Scientist: How does a nanobody grip a helical surface where leucine, methionine and tryptophan lie among polar and charged side chains? The target is an Hpt domain-containing protein from a Gemmatimonadales bacterium.

Target: MTEPESGGPLLDPAAFVRLREWGGDELLRKMIELFIQNTPARMDQIRTGVTDGDADAIERGAHSLKSSCGNLGAEQTRALAQRMETLGEESRLDEARALLPELDTTYDATLRAMIQARDRNVKEKTE

Starting nanobody: QVQLQESGGGLVQAGGSLRLSCAASGNISDFFNVGWYRQAPGKERELVAGIFFLGVIAYADSVKGRFTISRDNAKNTVYLQMNSLKPEDTAVYYCAVTKNIFNVSRGSFAYWGQGTQVTVSS

The two are predicted to dock like this:
């Protein structure tokens, strides 16, 4: 998948602004760290579900990934996770397998952007 | 559909305490955030306290140290313990469940209770 087809930034800054408004840098930092710590396992659940033909695993993994992405403004990955969740719910395994590379690539870019956001917030705190 | 019912509001003197409850019914599996909001006359609805993804809790600065949000998953109920109440806390208090933090004000991604009045007299 190319960037022009996805459009927009990988991380919507409005989500970070909102989290700072509600609970300051501490809330934002905690939410970013939880994303980094927990979403790799959700993505692995989806990958394994595709490999094993386990529609329930695809649906559950995608549901959890969608939640994490939505709360941190990762709309491109959230939208793909929503599509993957629907495919798992409907047991459309061939379509889930076809979607997986795009989800994988977009998620990987999103995770890298989240790590960069964490590192910026850590540096600001230690000044 | 999701239905939310608040209870526990009322009239209390400044310095007093109230405990609000919000009971949820229906399927809330897609609603990852739950919170208490309030709206005073002539003001916009504002977040008071929320429980977010993975149990992360946040409070508005104006209530930190005085209010505590908690939930009982077995009863599908969320609570707001309000201590050291001030006249400025007077408002209608609403609970809501939302799919994400961006959509709390859009209605289509959130369910809201009917509200419970809290009045703090000086």
């Amino acid at each position: 998948m190319t960037e022009p087809e996805s459009g927009g930034p990988l991380l919507d800054p409005a989500a970070f602004v909102r989290l700072r408004e509600w609970g300051g840098d501490e809330l934002l930092r905690k939410m970013i760290e939880l994303f980094i710590q927990n979403t790799p396992a959700r993505m692995d659940q989806i990958r394994t579900g595709v490999t094993d033909g386990d529609a329930d695993a695809i649906e559950r993994g995608a549901h959890s990934l969608k939640s994490s992405c939505g709360n941190l403004g990762a709309e491109q990955t959230r939208a793909l996770a929503q599509r993957m969740e629907t495919l798992g719910e409907e047991s459309r395994l061939d379509e889930a397998r076809a979607l997986l590379p795009e989800l994988d690539t977009t998620y990987d870019a999103t995770l890298r952007a989240m790590i960069q956001a964490r590192d910026r917030n850590v540096k600001e705190k230690t000044e | 559909q999701v239905q939310l019912q608040e209870s526990g509001g009322g009239l209390v003197q400044a310095g007093g305490s109230l405990r609000l409850s919000c009971a949820a019914s229906g399927n809330i599996s897609d609603f990852f955030n739950v919170g208490w909001y309030r709206q005073a006359p002539g003001k916009e609805r504002e977040l008071v306290a929320g429980i977010f993804f993975l149990g992360v809790i946040a409070y508005a600065d104006s209530v930190k140290g005085r209010f505590t949000i908690s939930r009982d998953n077995a009863k599908n109920t969320v609570y707001l313990q309000m201590n050291s109440l001030k006249p400025e806390d007077t408002a209608v208090y609403y609970c809501a469940v939302t799919k994400n933090i961006f959509n709390v004000s859009r209605g289509s991604f959130a369910y809201w209770g009917q509200g419970t009045q809290v009045t703090v007299s000086s």

Colleague: It has to cover the greasy patches without stranding polar groups. All structures and outcomes here are computed, not measured. Numbering is sequential, not by an antibody scheme, and each mutant is compared with the baseline, the best design so far.

Scientist: What do F52Y in CDR2, framework Y59F and F102S in CDR3 do?

Colleague: Predicted binding is weaker, and no reliable pose emerges. F52 had rested on target W22 and M31, F102 on A15, and Y59 only grazed W22. Lost nonpolar contact may matter, but the swaps can't be separated.

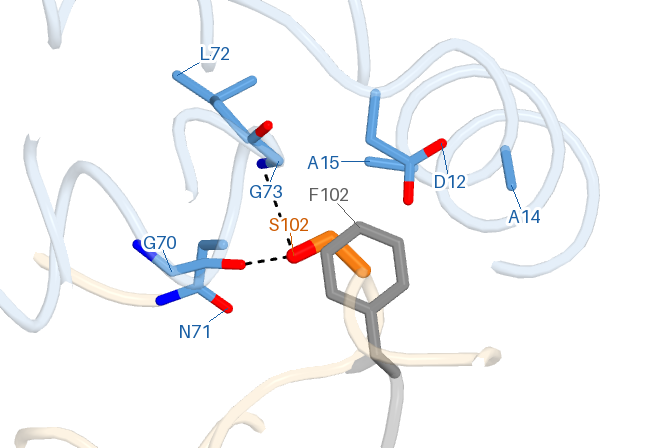
F102S near target D12, A15 and N71, with the old side chain gray, the new one orange and target residues blue. Dashes in these pictures mark polar contacts in a single prediction; only those that persist from model to model count as bonds in the text.

Scientist: And D30T in CDR1, with L54G in CDR2 and Y59F?

Colleague: Predicted affinity decreases, with the pose uncertain. Threonine cannot keep D30's salt bridge to target K66, and glycine has no side chain to replace L54's against target L34 and N38.

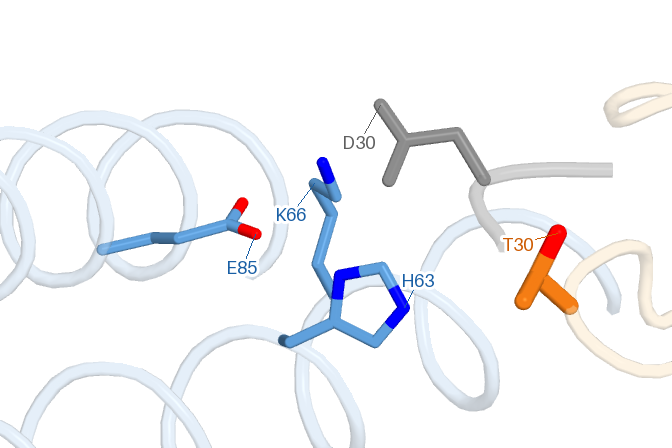
D30T laid onto the earlier pose, with target H63, K66 and E85.

Scientist: What about F31W and F32E in CDR1?

Colleague: The pair is computed to be favorable and becomes the baseline. F32 had touched target H63 and S67, yet neither new residue makes a steady contact. The binder shifts, its framework Y37 gaining a hydrogen bond to target W22's backbone while N33 loses one to target N71. Any benefit seems indirect.

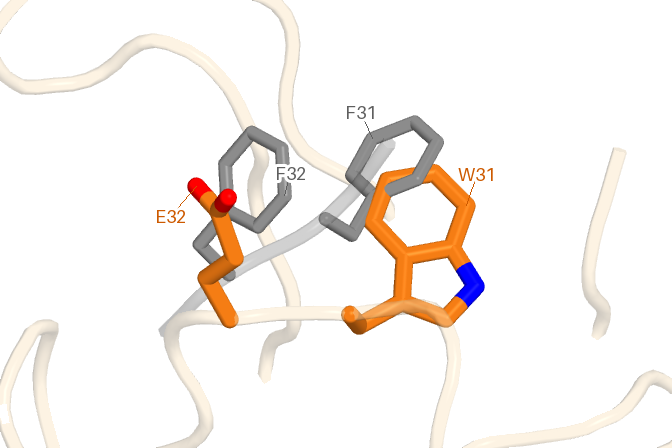
F31W and F32E, with the old binder laid onto the new pose and no target residue close enough to draw.

Scientist: How about V56A in CDR2, with I101V and F102Y in CDR3?

Colleague: Predicted binding is weaker. In a shifted pose, Y102 hydrogen-bonds to target D12 and V101's backbone to N71. However, A56 meets target L34 instead of L27, K30 and M31, and that lost packing may outweigh the new bonds.

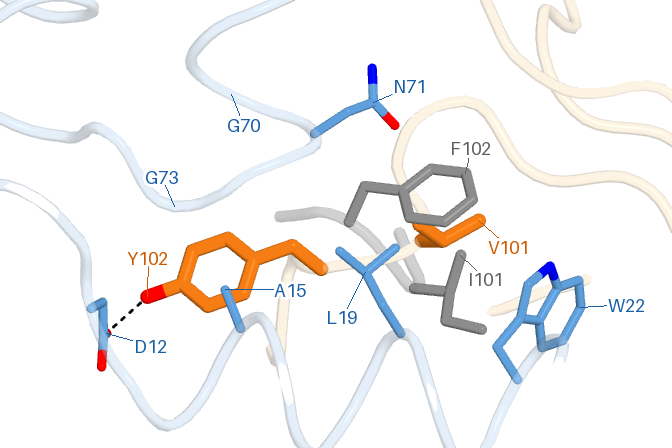
F102Y and I101V with target D12, L19, W22 and N71.

Scientist: L54K together with A96D, at the base of CDR3?

Colleague: Predicted affinity decreases sharply, and no dependable pose remains. L54 lay against target L34 and A96 against W22, so both swaps plausibly put charge where a nonpolar surface is needed.

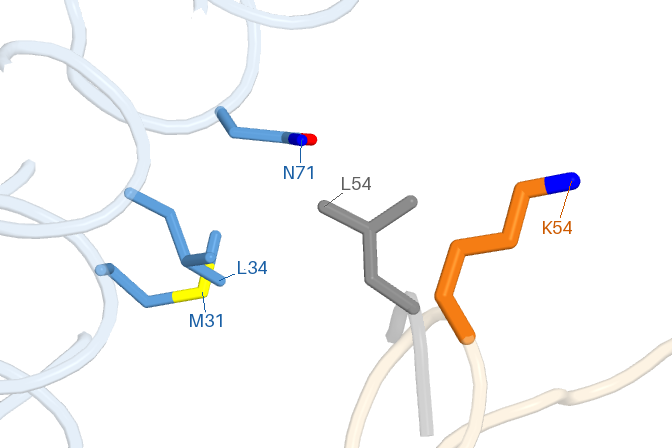
L54K laid onto the earlier pose, with target M31, L34 and N71.

Scientist: Suppose F52Y is paired with L54F?

Colleague: That is computed to be unfavorable. Y52 hydrogen-bonds to target W22's backbone but loses G23, while F54 keeps target L34 and adds S67. These contacts don't explain the decline.

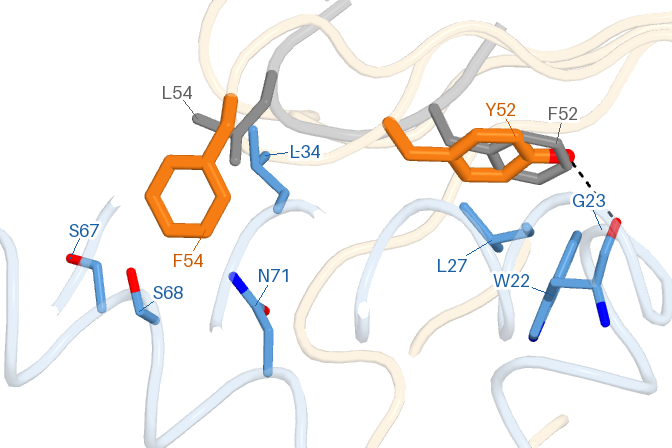
F52Y and L54F with target W22, G23, L34 and S67.

Scientist: And L54N with S108Y in CDR3?

Colleague: Predicted binding is much weaker, without a trustworthy pose. S108 had no steady contact to lose. Polar asparagine may cover target L34 poorly, though the bulky tyrosine could also interfere.

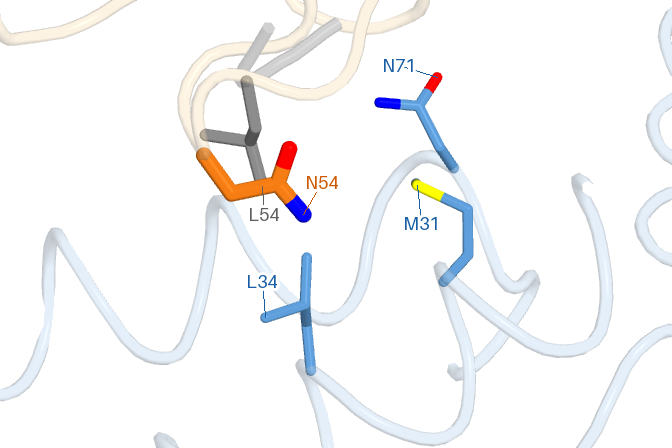
L54N with target M31, L34 and N71.

Scientist: What does T98I in CDR3 do alone?

Colleague: Predicted affinity increases, making this the baseline. Threonine had no steady partner, whereas isoleucine lies against target W22, probably a better match for its ring. The binder's F102 also reaches target M31, and its N103 and S108 engage target R18.

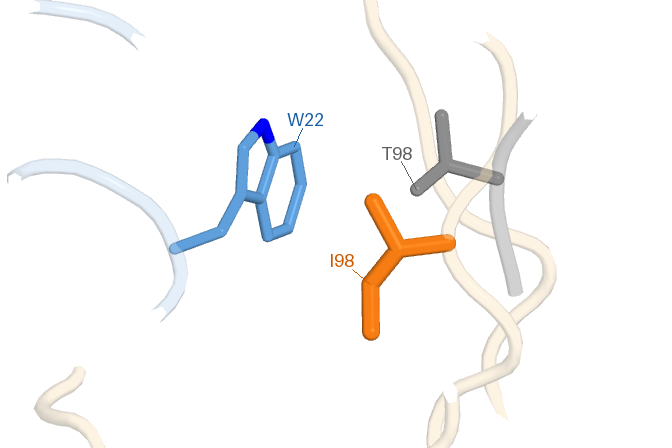
T98I beside target W22.

Scientist: V56P and I57T in CDR2, plus N103R in CDR3?

Colleague: The combination is computed to be strongly unfavorable, and the pose is different. P56 trades target L27 for M31 and L34, and position 57 loses its backbone hydrogen bond to target K30. R103 sits near target R18, a likely repulsion where N103 had a backbone bond.

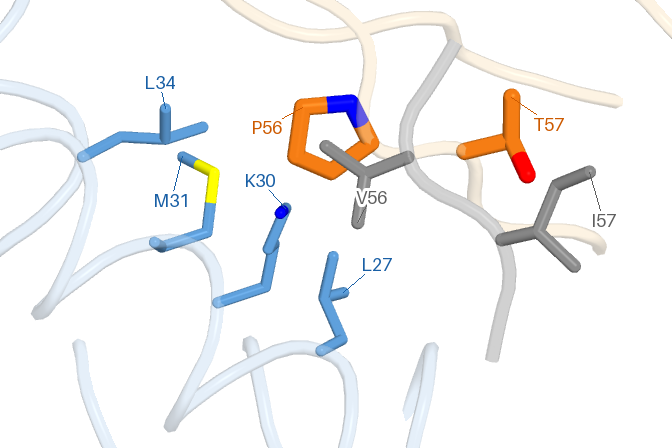
V56P and I57T with target L27, K30, M31 and L34.

Scientist: And V56P by itself?

Colleague: Predicted affinity decreases greatly, leaving no credible pose. Valine had leaned on target L27 and K30. Proline restricts the backbone, which this arrangement of CDR2 may not tolerate.

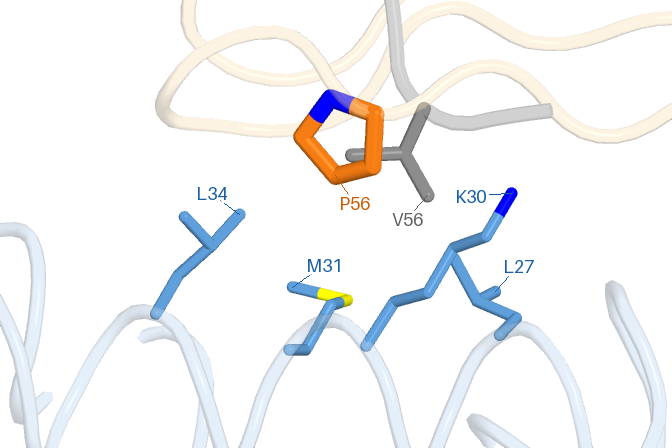
V56P with target L27, K30, M31 and L34.

Scientist: What happens with F102N and S108D?

Colleague: Predicted binding is far weaker. F102 had covered target L19, M31 and N71, while asparagine only brushes G70 and N71. D108 loses serine's contacts with target R18 and W22, including a hydrogen bond to W22. Either loss could be responsible.

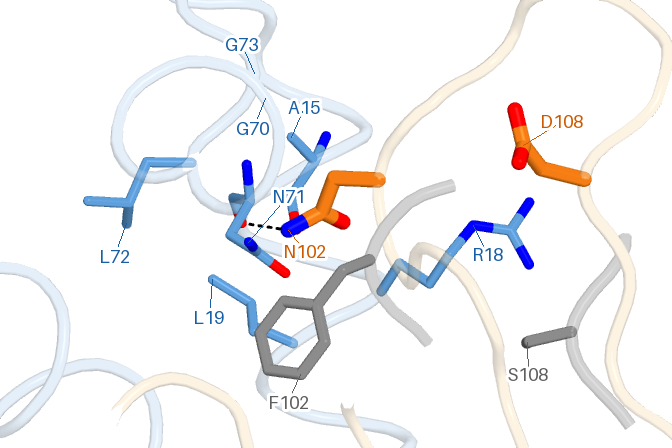
F102N and S108D with target R18, L19, G70 and N71.

Scientist: How do F102W and R106K fare in CDR3?

Colleague: They are computed to be unfavorable. The larger ring touches target G70 and N71 but leaves L19 and M31, and K106 lacks R106's backbone hydrogen bond to target R18. Similar chemistry doesn't guarantee the same contacts.

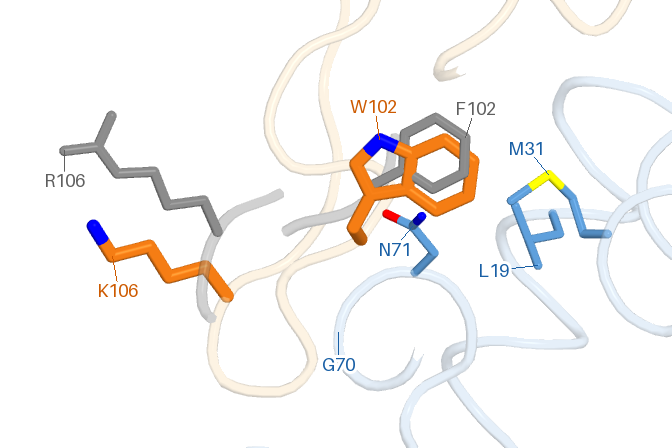
F102W and R106K with target L19, M31, G70 and N71.

Scientist: V104I, in the same loop?

Colleague: Predicted affinity is essentially unchanged, so valine stays. Both residues touch target A15, and I104's added backbone hydrogen bond to R18 brings no evident benefit.

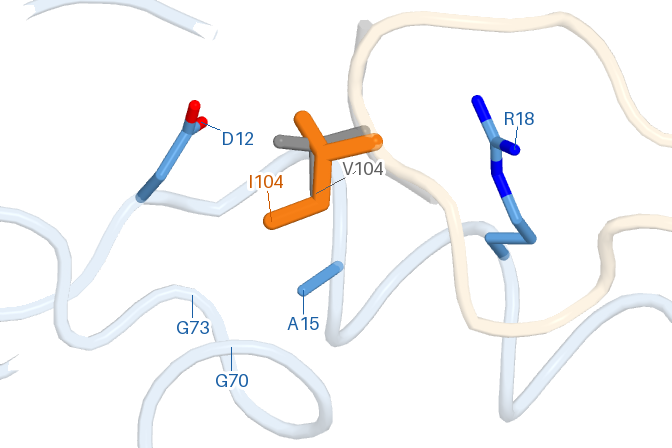
V104I with target A15 and R18.

Scientist: What about N33S in CDR1, with V56P and F102N?

Colleague: Predicted binding is stronger, and all three enter the baseline. The pose shifts: S33 hydrogen-bonds to target N71, N102 to D12, and P56 sits on K30 and L34. The binder's W31 now meets target N38, T39 and R42, although Y37 loses its bond to target W22. V56P and F102N both appeared in poorer mutants, so their effects seem to depend on context. N33S is never isolated and can't take sole credit.

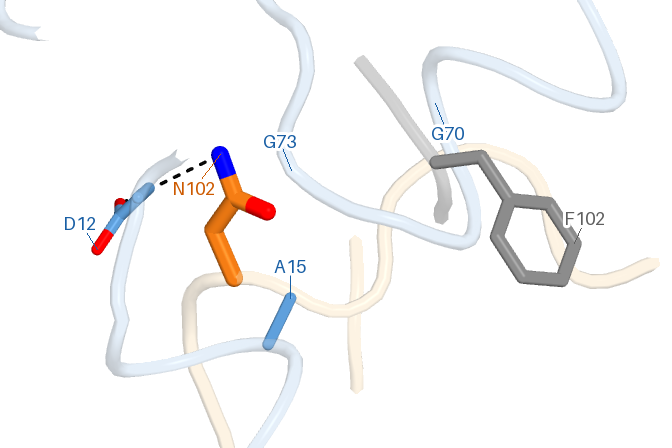
F102N, with the old binder laid onto the new pose, near target D12, A15, G70 and G73.

Scientist: F53Y in CDR2, with P56A and N102L?

Colleague: Predicted affinity decreases steeply. F53 nestled among target M31, L34, F35, S68, N71 and L72. Tyrosine hydrogen-bonds to the target backbone there but stops packing against F35. A56 only skims the surface, and L102 cannot hydrogen-bond to target D12. The blame may be shared.

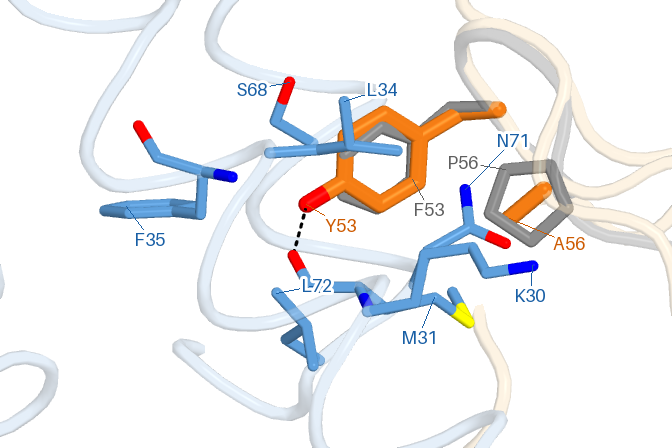
F53Y and P56A with target K30, M31, L34, F35 and L72.

Scientist: What does E32L do?

Colleague: It is computed to be highly unfavorable, with no convincing pose. In this baseline E32 hydrogen-bonds to target H63 and S67, which leucine's side chain cannot do. Phenylalanine fitted here at the start, so the need for a polar group probably comes with the present pose.

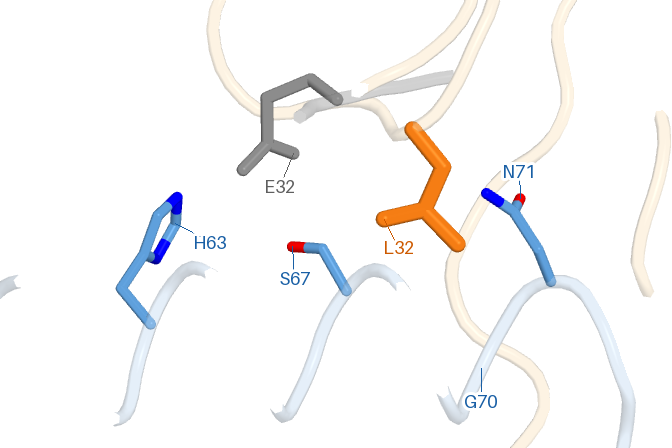
E32L with target H63 and S67.

Scientist: And I98P?

Colleague: Predicted binding is much weaker. I98's backbone now hydrogen-bonds to target N71, whereas proline makes no steady contact, and the binder's K99 loses a backbone bond to N71 too. Rigid and lacking an amide hydrogen, proline probably disrupts this stretch.

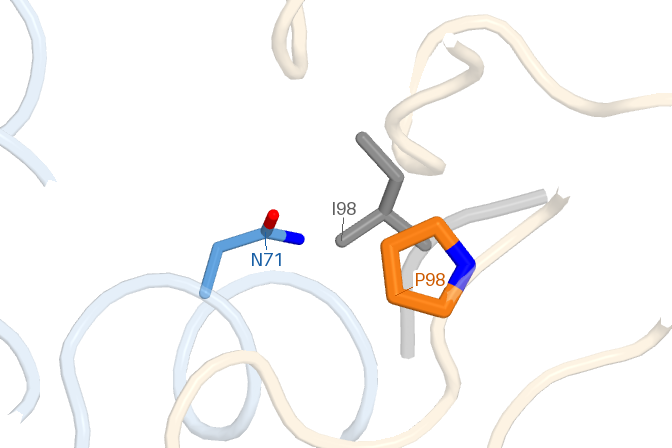
I98P beside target N71.

Scientist: Which design comes out best overall?

Colleague: The one carrying F31W, F32E, N33S, V56P, T98I and F102N. Its modelled interface is confident, and predicted binding is far stronger than at the start.

Final nanobody: QVQLQESGGGLVQAGGSLRLSCAASGNISDWESVGWYRQAPGKERELVAGIFFLGPIAYADSVKGRFTISRDNAKNTVYLQMNSLKPEDTAVYYCAVIKNINNVSRGSFAYWGQGTQVTVSS

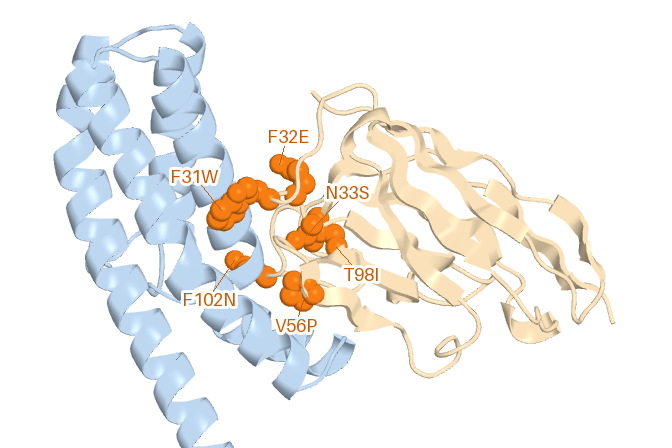
The final complex, with the target pale blue, the binder pale orange and side chains that differ from the start as orange spheres.

Scientist: So what does this target want from a binder?

Colleague: The predictions favor nonpolar cover for target L19, W22, L27, M31, L34 and F35, supplied by the binder's F52, F53, L54 and I101, with framework Y37 and L47 against W22. The binder's W31 adds a broad ring near target N38 and R42.

Alongside that, they favor hydrogen-bonding side chains: the binder's E32 for target H63 and S67, S33 for N71, and N102 for D12. Target N71 also bonds to the binder's backbone at I98 and K99.

They disfavor leucine at binder position 32, proline at 98, and proline at 56 without its accompanying swaps. Mutants that replace L54, add a hydroxyl to F52 or F53, or bring positive charge near target R18 also fare worse, though always with other swaps present.